Designing a minibinder against an NYN domain-containing protein

Target, an NYN domain-containing protein from unclassified Elusimicrobiota (possibly just one domain of it): MKRFSTKPTVYLIDGSNFSLRFWERASGESADELERAFLGWLGELARTATLRPSCFRVVFDGPYRKPFATGSAITVYYSDNEPADEMLVERGYFMEREGIRAIIVTSDNGLRDRASAEGVKTMTCETFRALADAELRKESR

Starting binder, 78 residues long: LAALMARYPEEERQSVFDVGFQAFRVIKRWRAAGRPFESPEDLLDDVLESVEGFGVPVPDDPAERDRLVVEAAAAVLQ

Structure prediction before any mutation:
């Protein structure tokens, strides 16, 4: 996959998996600060011409906690006592069932295998990041 | 589910969709457990618990909230 689709797409993002892989913690940086930075970066991506028709649904592990304010393109969910990967697959399946194009963003191979078995498309965090960086560079010109 | 969402303002449609998702999950659990139900109303309490547990925004009015949940469950069952 060399570029994002121009079709309206829901990106189901494994937030804990993604943020840990791409935001190295600086001394004194809290989990809340990393989450805010990640969500802010997604907000910039959501405003690009290519991704404006799309939206992002981010699942973090753990109990419900009040998320930072986000734009309408980004929704944050918490998996609570359930595995986040099970929720991601279920959401992807439900969206495809309802005729909504969905892609699960995760680098967990087990999750990608389970999603594929249910007919749900996946993308690695590395691929998503590279495509996003390219889009953001385009918009900054 | 699209028809139900269309009855709500655009800014509320994602919440309606998410109620539908929670209803879908509850229906799956009941079917896996072999637990029978005759109508969407039978699922109301379980779907409400799921909606509240995941922080899905719903109408403040309990009657409107319950109606939304039942209608979402009905839409998913179709």
């Amino acid at each position: 996959m060399k570029r994002f689709s121009t079709k309206p797409t829901v990106y189901l993002i494994d937030g804990s998996n993604f943020s840990l892989r791409f935001w190295e913690r600086a001394s004194g940086e809290s989990a809340d600060e990393l989450e805010r930075a990640f969500l802010g970066w997604l907000g910039e991506l959501a405003r690009t011409a290519t991704l404006r028709p799309s939206c992002f649904r981010v699942v973090f592990d753990g109990p419900y906690r009040k998320p930072f304010a986000t734009g309408s393109a980004i929704t944050v969910y918490y998996s609570d006592n359930e595995p986040a990967d099970e929720m991601l697959v279920e959401r992807g399946y439900f969206m495809e069932r309802e005729g909504i194009r969905a892609i699960i963003v995760t680098s967990d191979n087990g999750l990608r295998d389970r999603a594929s078995a249910e007919g749900v498309k996946t993308m690695t965090c590395e691929t998503f990041r590279a495509l996003a960086d390219a889009e953001l560079r385009k918009e900054s010109r | 589910l699209a028809a139900l969402m269309a009855r709500y303002p655009e800014e509320e449609r994602q919440s309606v969709f998410d109620v539908g998702f929670q209803a879908f999950r509850v229906i799956k659990r009941w079917r896996a457990a072999g637990r029978p139900f005759e109508s969407p109303e039978d699922l109301l309490d379980d779907v409400l618990e799921s909606v509240e547990g995941f922080g899905v925004p719903v109408p403040d009015d309990p009657a409107e909230r319950d109606r939304l949940v039942v209608e979402a469950a009905a839409a998913v069952l179709q």

The site centres on a helical stretch of the target, where the nonpolar and aromatic side chains of Met87, Tyr93, Phe94 and Met95 lie among the charged Glu90, Arg91, Arg97 and Glu98. Nearby strands supply Arg57, Thr75 and Tyr77, and loops add residues such as Ser79, Glu82 and Ile100. The binder meets this surface mainly with its second helix.

The structures and the effects on binding are all computed, so read them as plausible estimates that no experiment has checked. Each mutant is made from the best design so far and compared with it.

1. Asp18→Asn, in the binder's second helix, is predicted to diminish binding. The aspartate forms salt bridges with the target's Arg57 and Arg91, and both rests against and hydrogen-bonds to Tyr77. Asparagine keeps only a hydrogen bond to Arg91, and binder Gln14 also loses touch with Arg57. Since the two side chains are nearly the same shape, the missing negative charge is the likely cause.

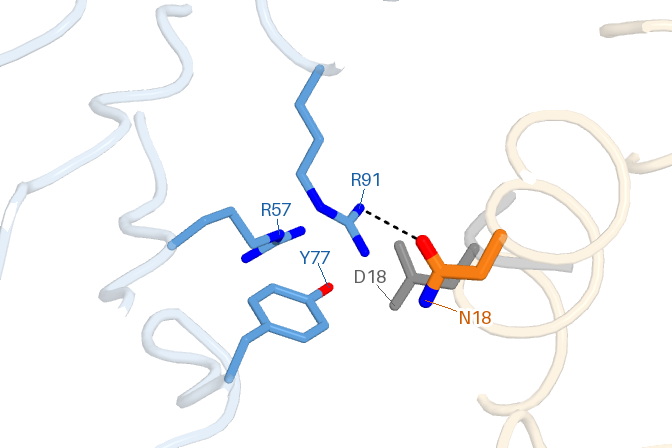
Asp18→Asn, with the old side chain in gray, the new one in orange, and the target's Arg57, Tyr77 and Arg91 in blue. Dashes in these pictures mark polar contacts in a single prediction; the text goes by what most predictions agree on, which may be fewer bonds.

2. The Gln14→Phe mutant is predicted to bind worse. One turn earlier on the same helix, glutamine lies against the target's Arg57 and Thr75 and hydrogen-bonds to the threonine. Phenylalanine stays beside Arg57 and reaches Cys55 but gives up Thr75. The ring has no polar group, and its added surface apparently does not repay the lost hydrogen bond.

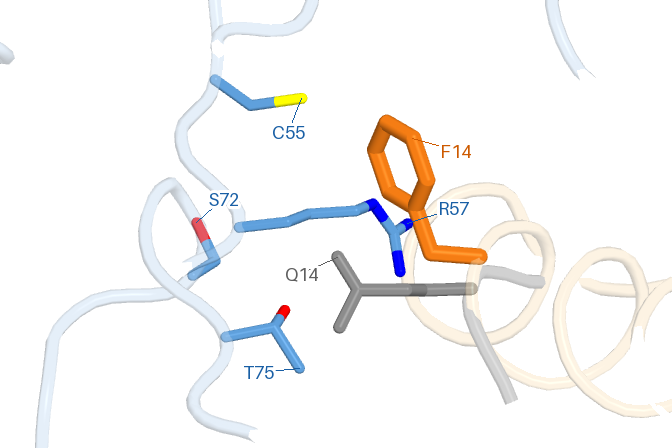
Gln14→Phe near the target's Cys55, Arg57, Ser72 and Thr75.

3. Phe21→Glu is predicted to be strongly deleterious. From the middle of the second helix, the phenylalanine nestles against the target's Glu90, Arg91 and Phe94. With glutamate, the binder can no longer be placed reliably, so there are no new contacts to read. Plausibly it suffers both from losing the ring and from bringing a negative charge close to Glu90.

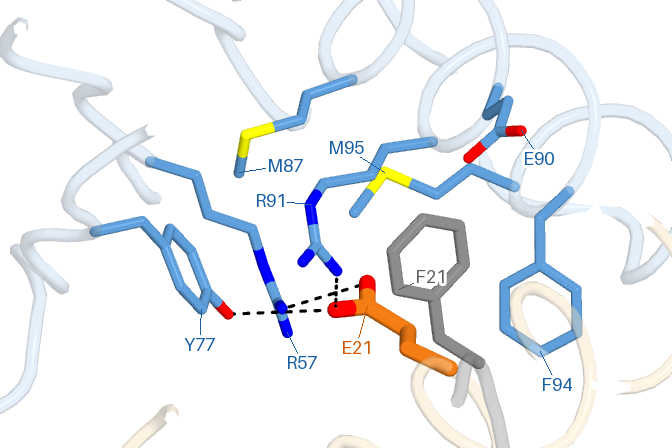
Phe21→Glu among target residues including Glu90, Arg91 and Phe94.

4. Farther along that helix, Lys28→His is predicted to diminish binding. Lysine forms a salt bridge with the target's Glu90, whereas histidine, shorter and mostly uncharged at neutral pH, finds no lasting partner. No new contact appears elsewhere in the binder, so the cost may come from losing a charge pair with nothing to replace it.

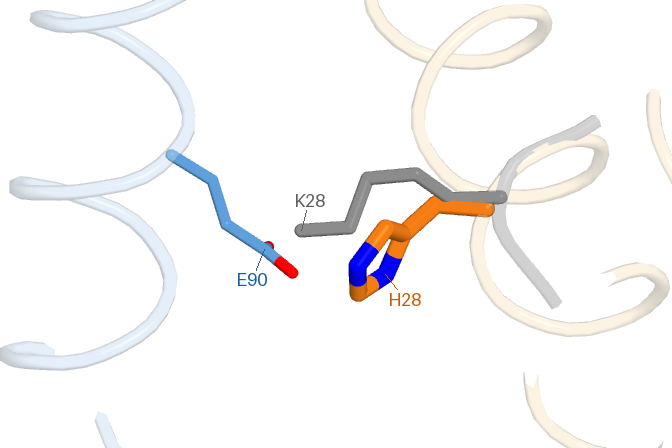
Lys28→His and the target's Glu90.

5. With Leu1→Lys, the design is predicted to bind much worse. This leucine sits in the loop at the binder's N-terminus and leans on the target's Phe94. The lysine mutant yields no trustworthy arrangement of the complex. A charged side chain is probably a poor cover for that aromatic ring, even at the very end of a chain.

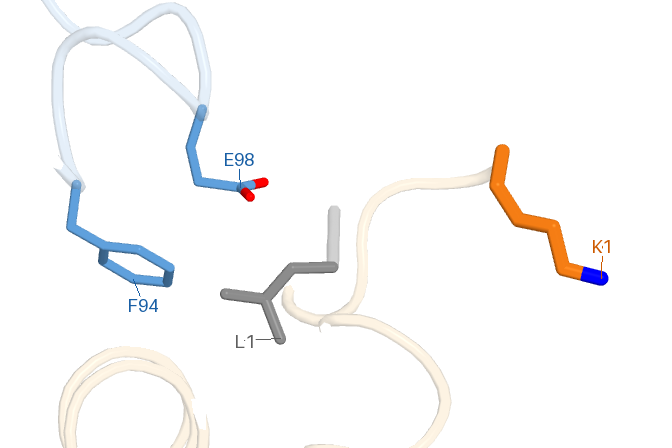
Leu1→Lys, overlaid on the earlier design's pose, with the target's Phe94 and Glu98.

6. Phe21→Leu is predicted to diminish binding sharply. Leucine keeps the position hydrophobic, yet the fit against the target's Glu90, Arg91 and Phe94 gives way to an uncertain docking. This suggests that being nonpolar is not enough here, and that the broad, flat ring fills the space in a way a smaller, branched side chain cannot.

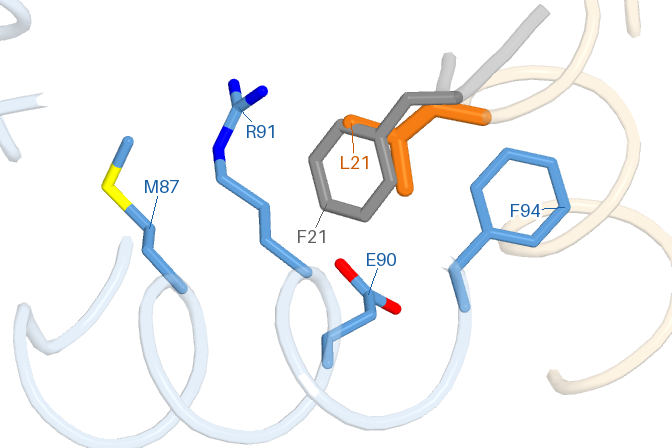
Phe21→Leu with the target's Met87, Glu90, Arg91 and Phe94.

7. Gly55→Tyr, in the loop after the binder's third helix, is predicted to boost binding. Glycine has no side chain and only grazes the target's Tyr64, while the new tyrosine settles against it. The gain probably comes from burying surface that was within reach but uncovered. This mutant becomes the best design so far, and Tyr55 is carried forward.

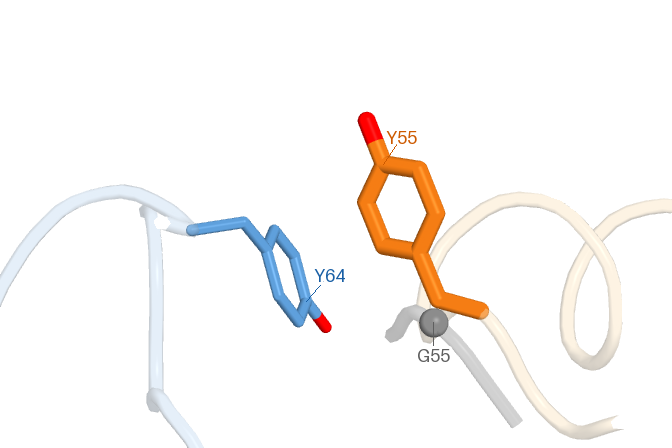
Gly55→Tyr beside the target's Tyr64.

8. The replacement Arg7→Gln is predicted to be neutral. Position 7 lies in the binder's first helix, and neither side chain engages the target in any consistent way, which fits the lack of effect from removing the charge. Arg7 stays.

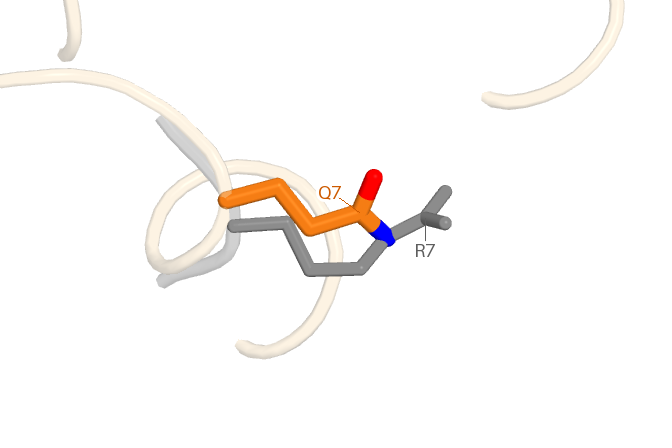
Arg7→Gln, with no target residue near enough to be drawn.

9. Back in the second helix, Phe17→Leu is predicted to be deleterious. Phenylalanine sits in a largely nonpolar patch formed by the target's Phe94, Met95, Glu98 and Ile100. Leucine keeps the hydrophobic partners but no longer reaches Glu98. In addition, binder Gln14 stops packing against target Arg57 and Thr75, and binder Val76 comes away from Phe94. The smaller residue may change how the whole binder is seated.

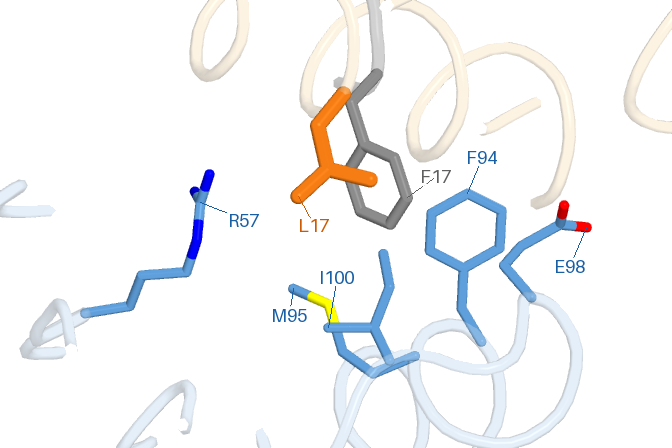
Phe17→Leu with the target's Arg57, Phe94, Met95, Glu98 and Ile100.

10. Phe17→Trp gives a mutant that is predicted to bind worse. Tryptophan touches the same target residues as phenylalanine, so the differences lie elsewhere. Binder Leu1 loses the contact it now has with target Glu98. Binder Gln14 gains a hydrogen bond to the target's Tyr77, but loses the one to Thr75 along with its packing on Arg57. With smaller and larger residues both disturbing their neighbours, phenylalanine looks well matched to this patch.

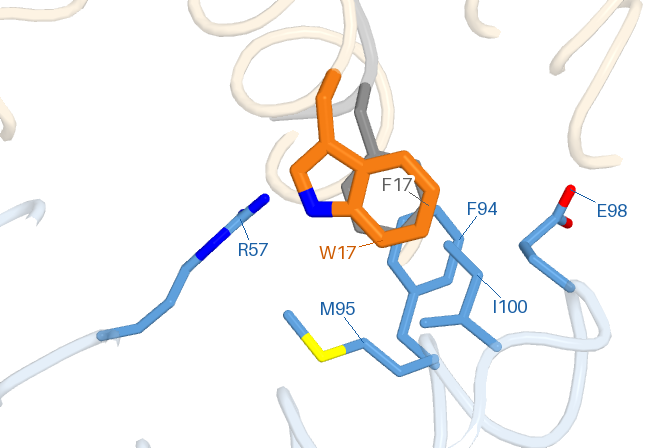
Phe17→Trp near the target's Arg57, Phe94, Met95, Glu98 and Ile100.

11. Lys28→Ser is predicted to leave binding about the same. Like histidine, serine loses the salt bridge to the target's Glu90, but this time the binder's Arg29 pairs with that glutamate. This compensation could explain why the two replacements differ, although they are also made in slightly different backgrounds. With no gain, Lys28 is retained.

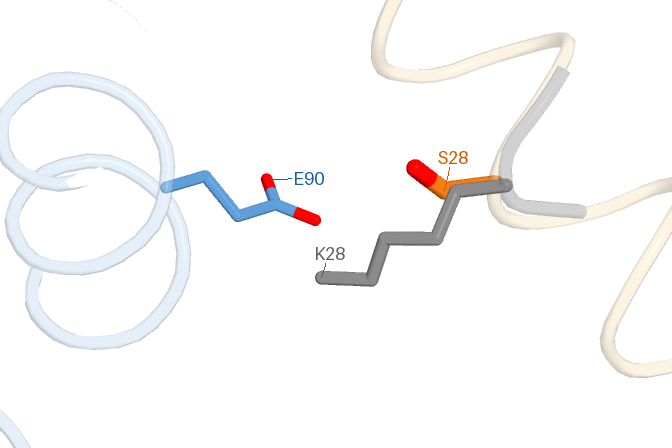
Lys28→Ser and the target's Glu90.

12. Leu1→Lys, now made in the design carrying Tyr55, is predicted to be highly deleterious. Here the leucine rests on both Phe94 and Glu98 of the target, and lysine again leaves the binder without a dependable position. In principle lysine could pair with Glu98, but the result suggests that nonpolar packing matters more at this spot.

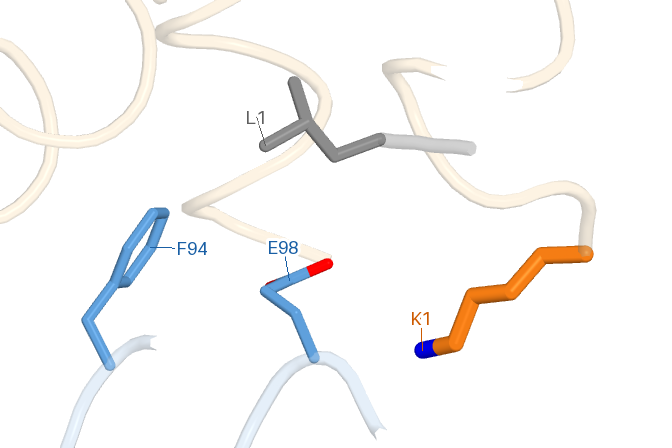
Leu1→Lys, superimposed on the earlier design's pose, beside the target's Phe94 and Glu98.

13. Gln22→Tyr, in the second helix, is predicted to be beneficial. Glutamine merely brushes the target's Arg91, whereas tyrosine hydrogen-bonds to it. Binder Phe24 also picks up a contact with target Arg97. The rigid ring may hold a polar group where the flexible glutamine does not, though the added packing could contribute as well. Tyr22 joins Tyr55 in the best design so far.

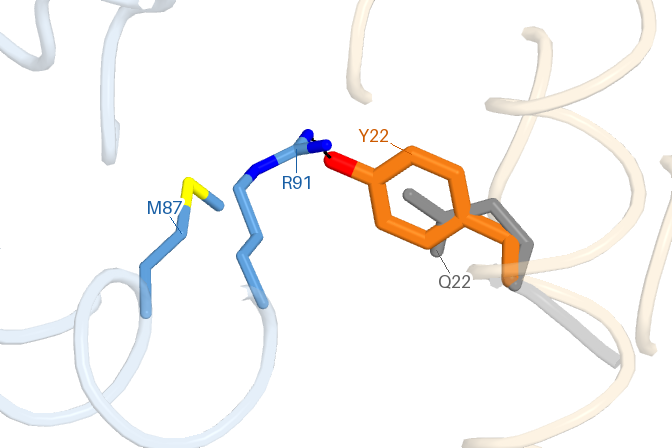
Gln22→Tyr with the target's Met87 and Arg91.

14. Asp18→Met is predicted to diminish binding greatly. In this design the aspartate has a salt bridge to the target's Arg91, plus packing and a hydrogen bond with Tyr77. Methionine only lies against Arg91. The recently gained contacts, from binder Tyr22 to Arg91 and from binder Phe24 to target Arg97, disappear too. Together with the asparagine result, this points to a need for the carboxylate.

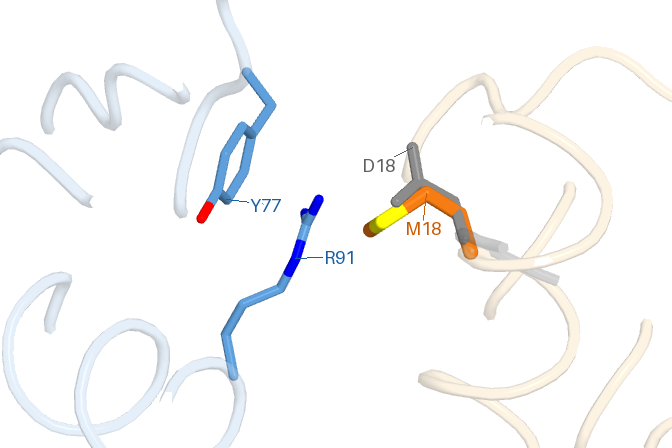
Asp18→Met beside the target's Tyr77 and Arg91.

15. The Gly20→Trp mutant is predicted to bind far worse. This glycine in the second helix makes only glancing contact with the target's Phe94, and with tryptophan no convincing complex emerges. The binder's Phe17, Phe21 and Phe24 already crowd around Phe94, so there is probably no room for a bulky indole. Unlike at position 55, the absence of a side chain may be part of the fit.

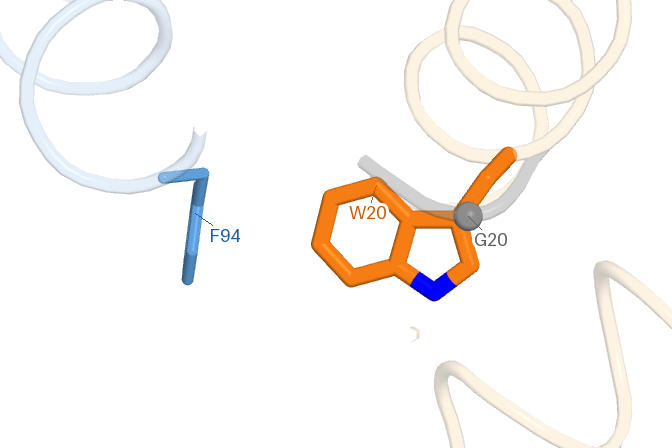
Gly20→Trp next to the target's Phe94.

16. Tyr55→Ile is predicted to be roughly neutral. Isoleucine reaches from the binder's loop to the target's Tyr64 just as tyrosine does. The earlier gain over glycine therefore seems to come from hydrophobic bulk, with no special need for a ring or a hydroxyl. The best design so far keeps Tyr55.

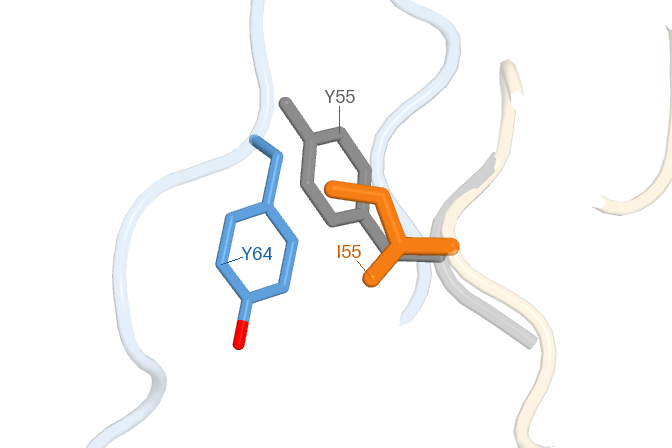
Tyr55→Ile beside the target's Tyr64.

17. Phe21→Asn is predicted to be severely deleterious. Once a small polar amide replaces the ring lying on the target's Glu90, Arg91 and Phe94, the binder's placement becomes unreliable. Asparagine is uncharged, so charge repulsion, a possibility with glutamate, cannot be the general explanation at this position. Lost packing fits better.

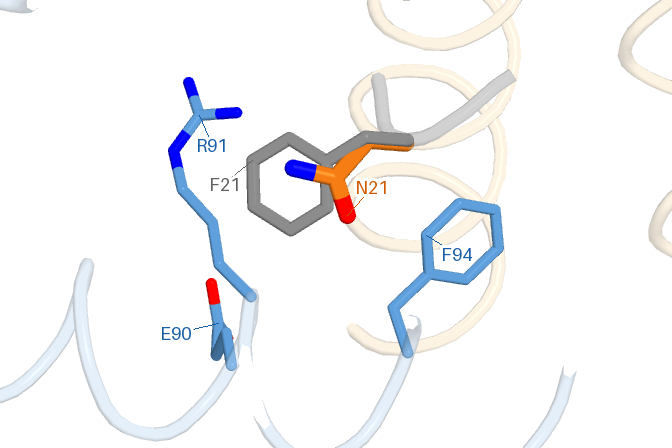
Phe21→Asn with the target's Glu90, Arg91 and Phe94.

18. In the binder's third helix, Phe54→Thr is predicted to diminish binding. Phenylalanine presses against the target's Ser79 and Met87, while threonine makes no persistent contact. It is presumably too short to span the gap, and it gives up the favorable pairing of an aromatic ring with methionine.

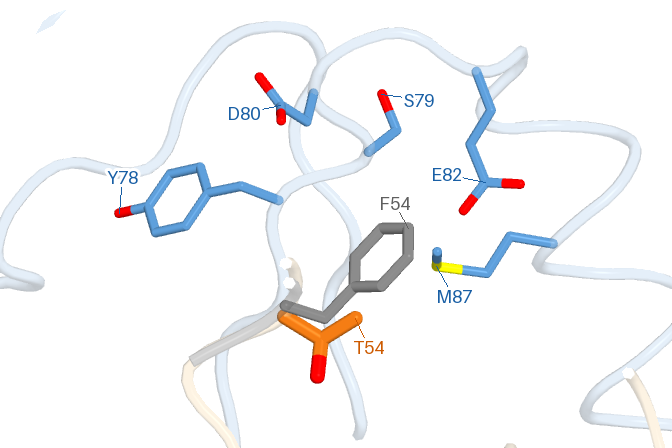
Phe54→Thr near the target's Tyr78, Ser79, Asp80, Glu82 and Met87.

19. With Phe21→Arg, the binder is predicted to bind much worse. Arginine is large and could conceivably pair with the target's Glu90, but no well-defined complex replaces the one in which the ring meets Glu90, Arg91 and Phe94. Length and a positive charge appear to be no substitute for aromatic shape, and Phe21 stays.

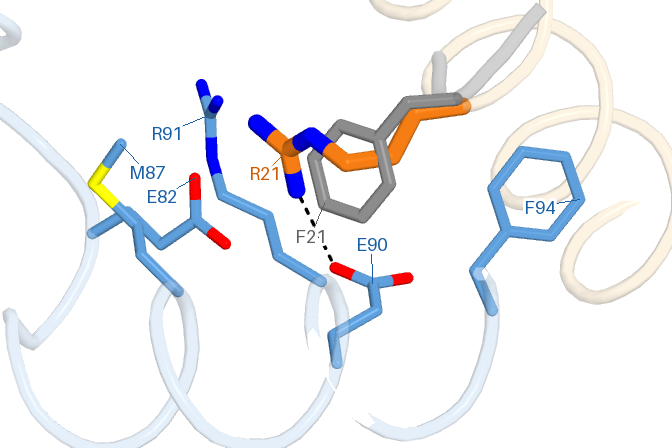
Phe21→Arg among the target's Glu82, Met87, Glu90, Arg91 and Phe94.

The best design overall is mutant 13, which carries Gln22→Tyr and Gly55→Tyr. It is predicted to bind far better than the starting design, and its interface is modelled with confidence.

Final binder: LAALMARYPEEERQSVFDVGFYAFRVIKRWRAAGRPFESPEDLLDDVLESVEGFYVPVPDDPAERDRLVVEAAAAVLQ

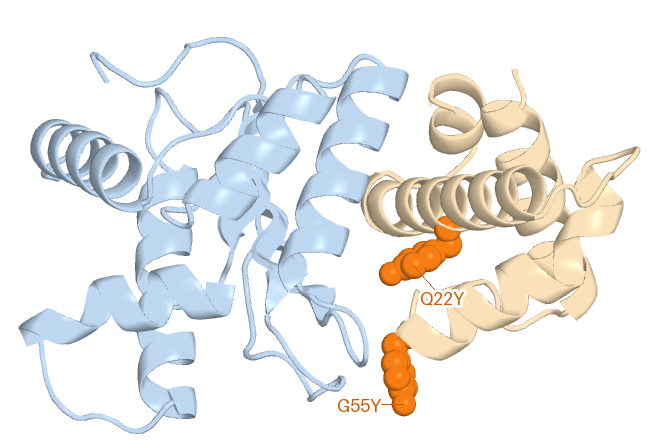
The whole final complex, with the target in pale blue, the binder in pale orange, and the side chains that differ from the start as orange spheres.

For this target, the predictions favor a closely fitted nonpolar cluster around its Phe94. Binder position 21 is especially demanding, since acidic, basic, polar and aliphatic replacements for phenylalanine are all predicted to bind far worse. Position 17 prefers phenylalanine to either leucine or tryptophan, and position 1 prefers leucine to lysine. The binder's Phe24 and Val76 complete the cluster, though neither is tested by replacement.

Beside that cluster, the predictions favor specific polar partners: Asp18 for the target's Arg91 and Tyr77, Tyr22 for Arg91, and Gln14 for Arg57 and Thr75. The target's Glu90 is met by the binder's Arg25 and Lys28, and the lysine seems dispensable when binder Arg29 takes over. Outside the second helix, they favor Phe54 against the target's Ser79 and Met87, and a sizeable side chain at 55, either tyrosine or isoleucine, against the target's Tyr64.

The changes to avoid in the binder, on these predictions, are shrinking the rings at 17, 21 and 54, putting tryptophan at 17 or 20, placing lysine at 1, trading the hydrogen bonding of Gln14 for a plain ring, and removing the negative charge at 18.